# Antibody mutations at a helical site on a luciferase domain-containing protein

The helical site on this luciferase domain-containing protein posed a mixed chemical problem. Leucine, valine, alanine and methionine offered nonpolar surface, but they lay among serine, histidine, lysine and arginine, whose polar groups are costly to bury without a partner. All structures and binding effects described here were computed, and none was measured.

Target sequence: MGRVTRRHPAVREPAFPYAAQAIDSLRSWPALAPAHHDNGVVFTAEDREIVRFNGRGTAHLHLTRPVLDRLMDVLAKSVHLGLATEPGWVVISLEDSMDLHALLALVSVAIKANAEPPAEETVTDGMTSRG

Starting antibody Fv: VH: EVQLVESGGGLMRPGGSLKLSCAASGFDFEFSSMSWVRQTPEKRLEWVAYIRFFNGETYYADTEKGRFTISRDNAKNTLYLQLSSLKIEDTAMYYCVRSEVIPGLGDYWGQGTSVTVSS VL: DIKMTQSPSSMYASLGERVTFTCKASQDIGSVLSWFQQRPGKSPKTLIYRADRLDDGVPSRFSGSGSGQDYSLTISSLEYEDMGVYFCLQNDLTRWTFGGGTKLELK

This is the structural model for those sequences.
Amino acid sequence: MGRVTRRHPAVREPAFPYAAQAIDSLRSWPALAPAHHDNGVVFTAEDREIVRFNGRGTAHLHLTRPVLDRLMDVLAKSVHLGLATEPGWVVISLEDSMDLHALLALVSVAIKANAEPPAEETVTDGMTSRG
Amino acid sequence: EVQLVESGGGLMRPGGSLKLSCAASGFDFEFSSMSWVRQTPEKRLEWVAYIRFFNGETYYADTEKGRFTISRDNAKNTLYLQLSSLKIEDTAMYYCVRSEVIPGLGDYWGQGTSVTVSS
Amino acid sequence: DIKMTQSPSSMYASLGERVTFTCKASQDIGSVLSWFQQRPGKSPKTLIYRADRLDDGVPSRFSGSGSGQDYSLTISSLEYEDMGVYFCLQNDLTRWTFGGGTKLELK
């Protein structure tokens, strides 16, 4: 504690650099609006929470249950997952550049997933085949 | 099984235009990001363009910006690359590449379509 | 703006040999690196992602290692079907940079 990094005197090193980079990037996305919480920032799309940052190195992403079920195997191959406490949400530990890139791609998925009304018509597409 | 079939290549003169297509099957095309990558006669691989599944956001290699247009038709499971103002240096095998939602995982490459630009 | 340099550009090896390919990035890429194989007359196929993770269906004789700027791909015992060109790739959401490739030829 108290060490000073040389060579770039105007630069501050964030405690969680990949989370900071994610927040900086997401600020420029026109589909997202930032909202401050007690301990971090939440990005919303059309009044739905998409991704939460809590001042730590993790992102809490709202993929919704159906999308998460489709993506779980890909997520397990590609990111450092943390414990999730809410259905349809996933926690991603932003420990390296791959986690950051994966998160930004997944925010796009989450925006699309949350734009569709939950009770949309699936009845006409649901063939009555027995499982 | 994942399949990507490119078409539309051919012999062109400099300044010409060509539209490449990539027919996709065996995976969730709407939920996939797609790229075009080319391989020069010298066997170098060069990324050309990328299109995200969401809203069709597009990204281009610096040298190709403005001359090429990547697009997709999710109803037809087809990826496109419009080549314009062709140069001899655009001579290459053009590959359609499916990325998982997250780039760099399990990428699938088509068989390629050849574009030759000569005078 | 990241440059990927592969060396050597070609190499000769005998069946059963241990073969190692190298790839150097112009800056730290945080292990965001993939290896691809292109057999003669075929399209490229992914072998390794995230520097050291085998893609599905890739034989266990392939392994990847490295961090920061220096990465390698190893074939523990060369088989005839391994002949071809090996490429490394760094990518992020908006830019892909390939190495120049290493051609593996039978001695």

Numbering is sequential along each chain, and antibody residues are marked VH or VL. Each variant was built on the best design so far and compared with it.

## Leucine in place of both VH Phe31 and VL Asp92

VH Phe31 in CDR-H1 lay against target Arg70, Leu71 and Val109, while VL Asp92 in CDR-L3 only grazed target His101. The predicted effect of the two leucines was negative, and the variant was dropped. It could not be placed reliably on the target, leaving the cause unclear.

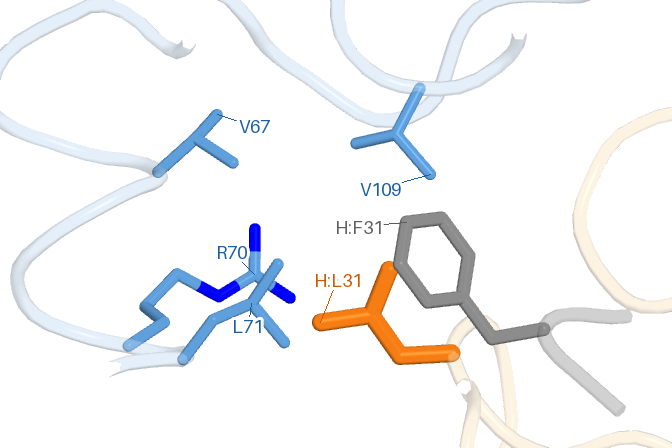
Leucine (orange) in place of VH Phe31 (gray), with target Arg70, Leu71 and Val109 (blue). Only one of the repeated predictions is pictured each time, with dashes for its possible hydrogen bonds; a bond that most other predictions lack is treated as absent in the text.

## Asparagine in place of VH Phe31, leucine in place of VH Phe54

These mutations removed two aromatic rings, the first covering target Arg70, Leu71 and Val109, the second reaching from CDR-H2 to target Lys112. The pair was expected to reduce affinity and was not kept. No dependable complex emerged, although polar asparagine may have been a poor neighbor for target Leu71.

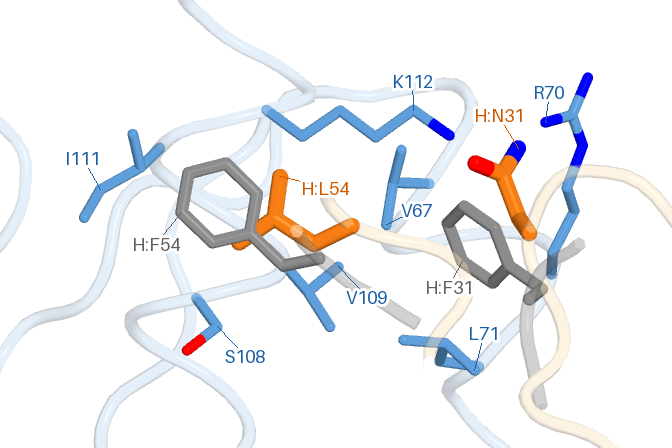
Asparagine in place of VH Phe31 and leucine in place of VH Phe54, with target Arg70, Leu71 and Lys112.

## Leucine in place of VH Phe31, lysine of VH Thr58, valine of VH Ile102, glutamate of VL Gly30

VH Ile102 in CDR-H3 touched target Val74, Ser78 and Ala102, and VH Phe31 covered target Arg70, Leu71 and Val109. The other two residues had no steady partner. The predicted effect was positive, and all four mutations were carried forward.

VH Leu31 kept target Arg70 and Leu71, VH Val102 met target Met98 and Ala102, and VH Lys58 made no lasting contact. VL Glu30 in CDR-L1 gained a hydrogen bond to target Tyr18. That bond or the smaller nonpolar side chains may have helped, but their contributions could not be separated.

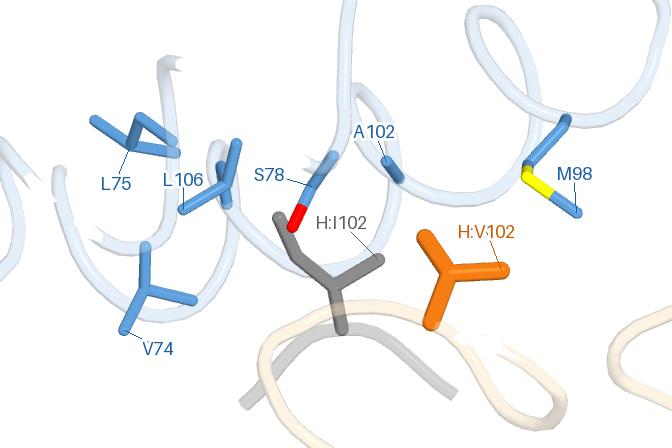
Valine in place of VH Ile102, with target Val74, Ser78, Met98 and Ala102.

## Threonine in place of VH Asp28, isoleucine in place of VL Val32

VH Asp28 in CDR-H1 formed a salt bridge with target Arg70, and VL Val32 in CDR-L1 rested on target Asp96 and Met98. The variant was expected to reduce affinity sharply and was discarded. Its placement was uncertain, but threonine lacks the charge for that bridge, and isoleucine may have crowded its neighbors.

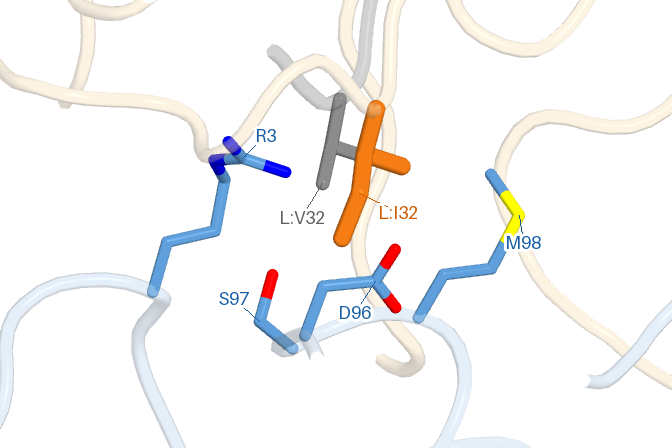
Isoleucine in place of VL Val32, overlaid on the earlier design's pose, with target Asp96 and Met98.

## Tryptophan in place of VH Val101, tyrosine in place of VL Arg50

VH Val101 in CDR-H3 sat against target Ala102 and Leu106. VL Arg50 in CDR-L2 hydrogen-bonded to the target's Ser78 backbone, touched its His80 and Met98, and formed salt bridges with its Asp96 and Asp99. A strongly negative predicted effect ruled out this pair. With no reliable structure, crowding by tryptophan and loss of arginine's polar contacts were both plausible causes.

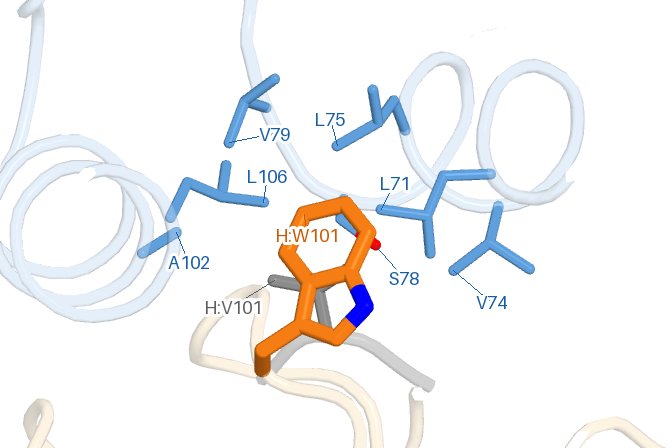
Tryptophan in place of VH Val101, overlaid on the earlier design's pose, with target Ala102 and Leu106.

## Alanine in place of VH Asp28, leucine of VH Phe53, arginine of VL Tyr49, asparagine of VL Arg53

VH Asp28 paired with target Arg70, and VH Phe53 in CDR-H2 covered target Ala105, Leu106 and Val109. Framework VL Tyr49 brushed target Lys77, while VL Arg53 hydrogen-bonded to target His80. Predicted affinity fell steeply, so nothing was retained. The binding geometry was unresolved, though removing a salt bridge and an aromatic contact together may have been costly.

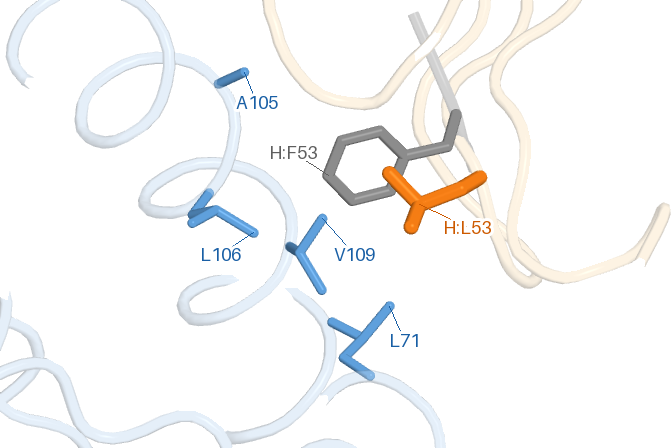
Leucine in place of VH Phe53, with target Ala105, Leu106 and Val109.

## Isoleucine in place of VH Phe53, tyrosine of VL Glu30, aspartate of VL Val32

VH Phe53 lay on target Ala105, Leu106 and Val109, VL Glu30 bonded to target Tyr18, and VL Val32 touched target Asp96 and Met98. The combination was expected to reduce affinity and was set aside. New contacts could not be assigned, but an aspartate beside target Asp96 might have been repelled.

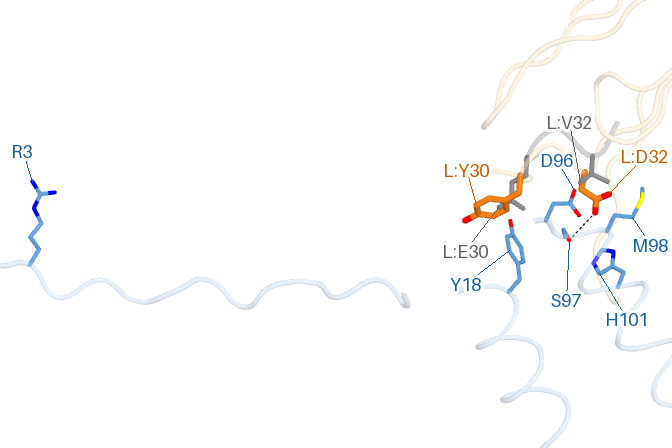
Aspartate in place of VL Val32 and tyrosine in place of VL Glu30, with target Tyr18, Asp96 and Met98.

## Asparagine in place of VL Asp92, isoleucine in place of both VL Leu93 and VL Thr94

In this CDR-L3 stretch, VL Leu93 leaned on target His101, VL Asp92 skimmed it, and VL Thr94 had no regular partner. The predicted effect was large and negative, and the variant was dropped. It had no trustworthy binding model; two adjacent isoleucines may have altered the loop's shape.

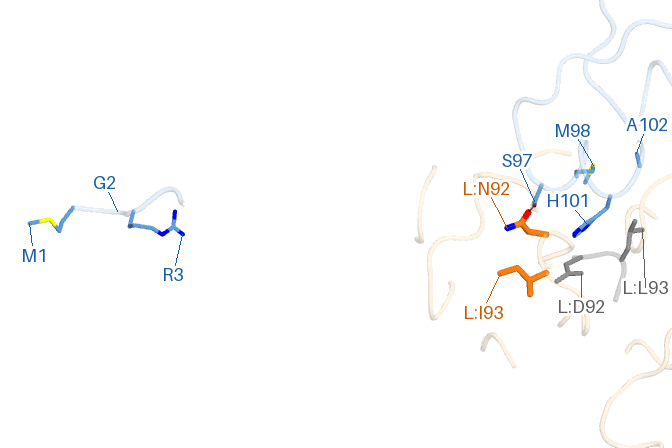
Asparagine in place of VL Asp92 and isoleucine in place of VL Leu93, with target Met98 and His101.

## Tyrosine in place of VL Ile29, glutamine in place of VL Asp92

VL Ile29 made no steady target contact, and VL Asp92 scarcely reached target His101. These mutations were expected to reduce affinity and were left behind. The complex was too uncertain to explain why, though bulky tyrosine could have disturbed CDR-L1.

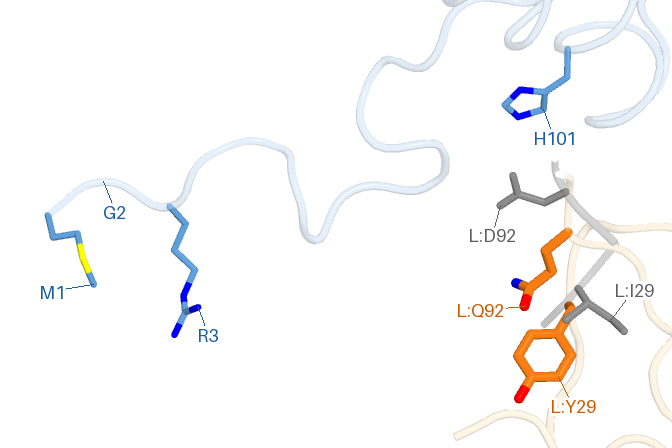
Tyrosine in place of VL Ile29 and glutamine in place of VL Asp92, with target Arg3 and His101.

## Aspartate in place of VH Glu30, leucine in place of VH Asp107

VH Glu30 in CDR-H1 formed a salt bridge with target Arg70, whereas VH Asp107 in CDR-H3 had no consistent target contact. The variant was expected to enhance affinity and became the best design so far.

VH Asp30 kept the bridge, and VH Leu107 found no steady partner. The antibody shifted, bringing VH Val101 onto target Val109 and letting VL Glu30 hydrogen-bond to target His101. VL Asp56 lost its bridge to target Lys77, and VL Leu93 left target His101. The benefit may have come from this repositioning, which either mutation could have caused.

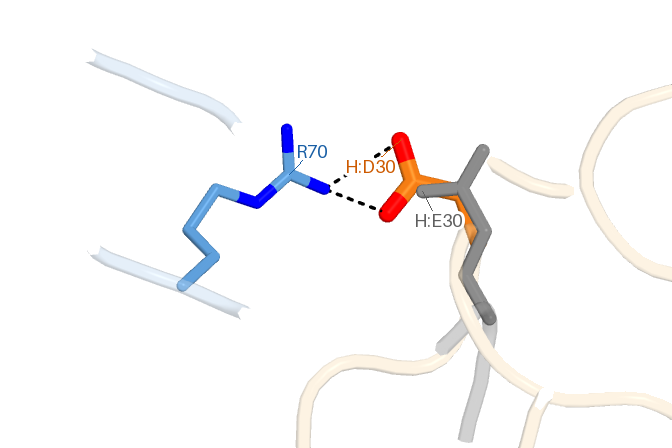
Aspartate in place of VH Glu30, with target Arg70.

## Leucine in place of VH Asp30, tyrosine in place of VH Phe54

VH Asp30 paired with target Arg70, and VH Phe54 rested on target Lys112. Predicted affinity was essentially unchanged, and neither mutation was adopted. VH Tyr54 preserved its contact, while VH Leu30 lost the salt bridge. VL Asp56 regained its bridge to target Lys77, perhaps compensating.

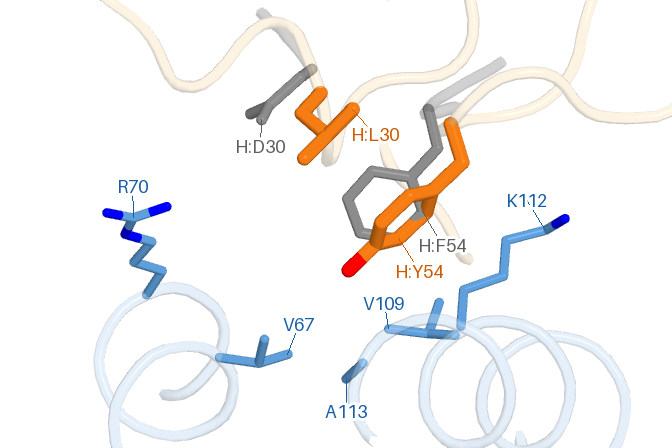
Leucine in place of VH Asp30 and tyrosine in place of VH Phe54, with target Arg70 and Lys112.

## Isoleucine in place of both VH Val102 and VL Leu93, glutamate of VH Leu105, glycine of VL Glu30

VH Val102 now nestled among target Val74, Ser78, Ala102 and Leu106, with VH Leu105 also against that serine. VL Glu30 bonded to target His101, and VL Leu93 touched target Ala105. The predicted effect was strongly negative, and the variant was discarded. No clear binding arrangement emerged, but burying a new charge or losing the hydrogen bond could have contributed.

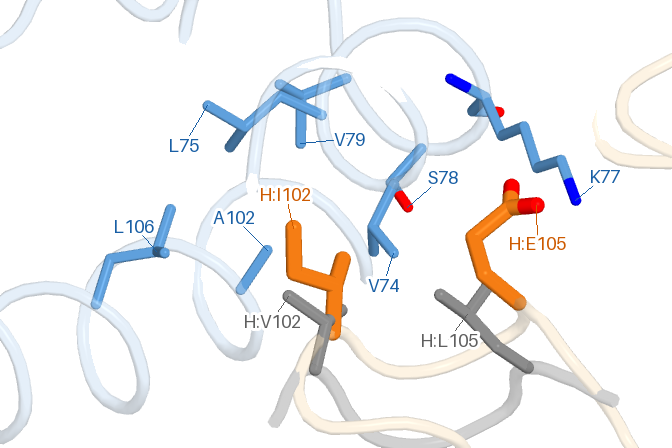
Isoleucine in place of VH Val102 and glutamate in place of VH Leu105, with target Val74, Ser78 and Ala102.

## Alanine in place of VH Glu100, leucine in place of VH Pro103

Within CDR-H3, VH Glu100 lay against target Val74 and VH Pro103 against target His101. Replacing them was expected to reduce affinity greatly, so both stayed. The variant's contacts were indeterminate. Alanine offers less surface, and losing proline may have loosened the loop.

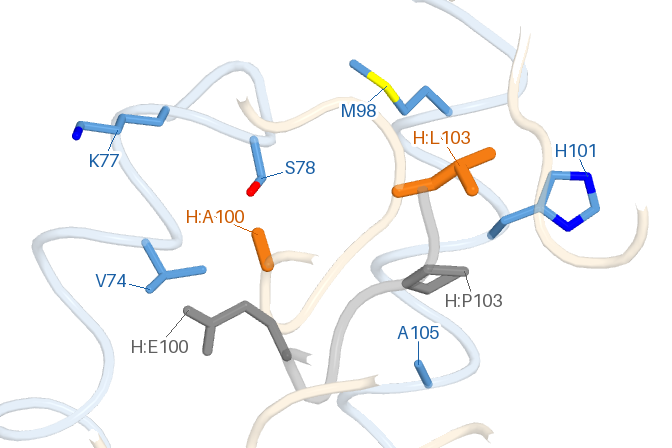
Alanine in place of VH Glu100 and leucine in place of VH Pro103, with target Val74 and His101.

## Aspartate in place of VH Gly56, leucine in place of VL Asp92

At this stage, neither VH Gly56 in CDR-H2 nor VL Asp92 touched the target consistently. The predicted effect was positive, and both mutations were kept.

VL Leu92 settled against target His101, while VH Asp56 had no steady contact. Nonpolar packing on the histidine ring was a plausible reason, though unproven. The same leucine had appeared in the unfavorable first variant, suggesting that its surroundings and accompanying mutations mattered.

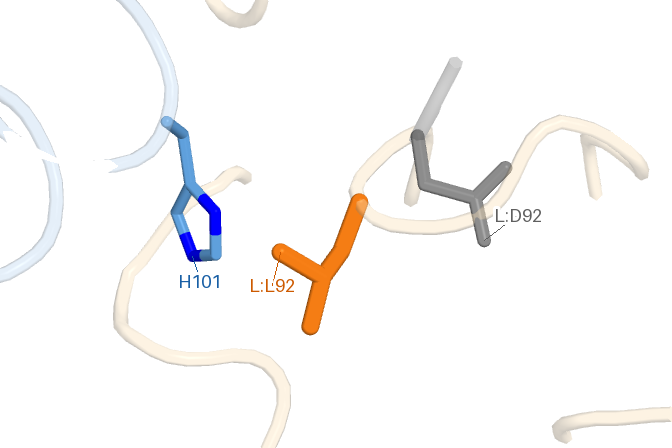
Leucine in place of VL Asp92, with target His101.

## Glutamine in place of VH Arg52, isoleucine of VH Phe53, leucine of VH Val102, lysine of VL Arg50

VH Arg52 hydrogen-bonded to target Ser108, and VH Phe53 covered target Ser108 and Val109. VH Val102 contacted target Val74, Ser78, Ala102 and Leu106, while VL Arg50 engaged target Ser78 and Met98. A large reduction in affinity was predicted, and the variant was dropped.

VH Gln52 lost the hydrogen bond, VH Ile53 kept only target Val109, and VH Phe54 slipped off that valine. VL Lys50 bonded to the backbone of target Lys77 and Ser78 but lost arginine's packing. These losses probably outweighed any benefit from VH Leu102 additionally reaching target Leu75.

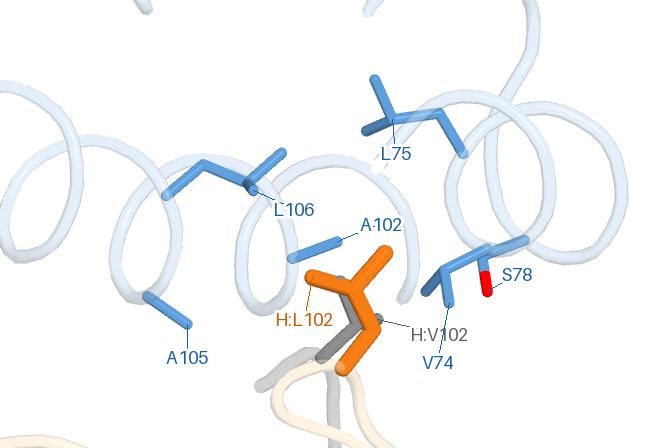
Leucine in place of VH Val102, with target Val74, Leu75, Ser78 and Leu106.

## Asparagine in place of VH Ser33, aspartate of VH Phe54, proline of VL Arg95

VH Phe54 touched target Val109 and Lys112, whereas VH Ser33 in CDR-H1 and VL Arg95 in CDR-L3 lacked steady contacts. The three mutations were expected to enhance affinity and were retained.

Of the new residues, only VH Asp54 consistently met the target, at Lys112. VH Phe53 also reached that lysine, and VH Val101 gained target Leu71. Charge attraction or this extra packing may have helped, although no salt bridge to the lysine appeared.

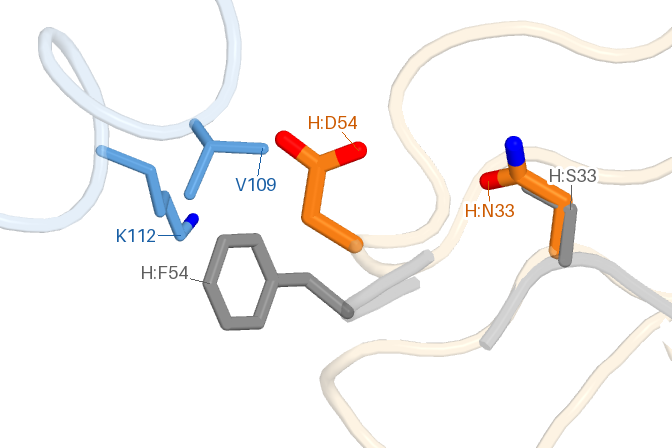
Aspartate in place of VH Phe54 and asparagine in place of VH Ser33, with target Val109 and Lys112.

## The accumulated mutations

That last variant was the best overall, with predicted binding far better than that of the starting antibody.

Final Fv: VH: EVQLVESGGGLMRPGGSLKLSCAASGFDFDLSNMSWVRQTPEKRLEWVAYIRFDNDEKYYADTEKGRFTISRDNAKNTLYLQLSSLKIEDTAMYYCVRSEVVPGLGLYWGQGTSVTVSS VL: DIKMTQSPSSMYASLGERVTFTCKASQDIESVLSWFQQRPGKSPKTLIYRADRLDDGVPSRFSGSGSGQDYSLTISSLEYEDMGVYFCLQNLLTPWTFGGGTKLELK

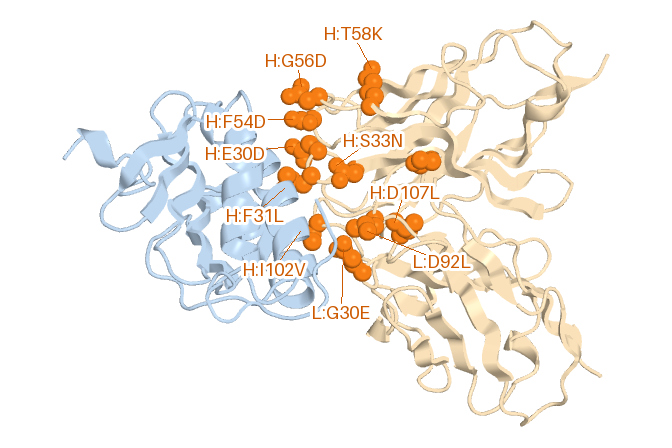
The final complex, with the target pale blue, the antibody pale orange and side chains differing from the start as orange spheres.

The predictions favored a compact nonpolar CDR-H3, with VH Val101, Val102, Pro103 and Leu105 covering the target helices around Val74, Ser78, Ala102 and Leu106. Further packing came from aliphatic VH Leu31 on target Leu71, VL Val32 on target Met98 and VL Leu92 on target His101, and from aromatic VH Phe53 on target Val109.

Around these, they favored acids at VH 28 and 30 for target Arg70, although the second appeared replaceable, at VH 54 near target Lys112, and at VL 30 for target Ser97 and His101. Arginines at VH 52 and VL 50 supplied hydrogen bonds to target Ser108 and the target's Ser78 backbone, respectively.

The predictions disfavored variants that enlarged VH 101 to 103, put charge at VH 105 or VL 32, or replaced VH Asp28, VH Phe53 or VL Arg50. Every variant combined mutations, so these preferences for individual positions remained inferences.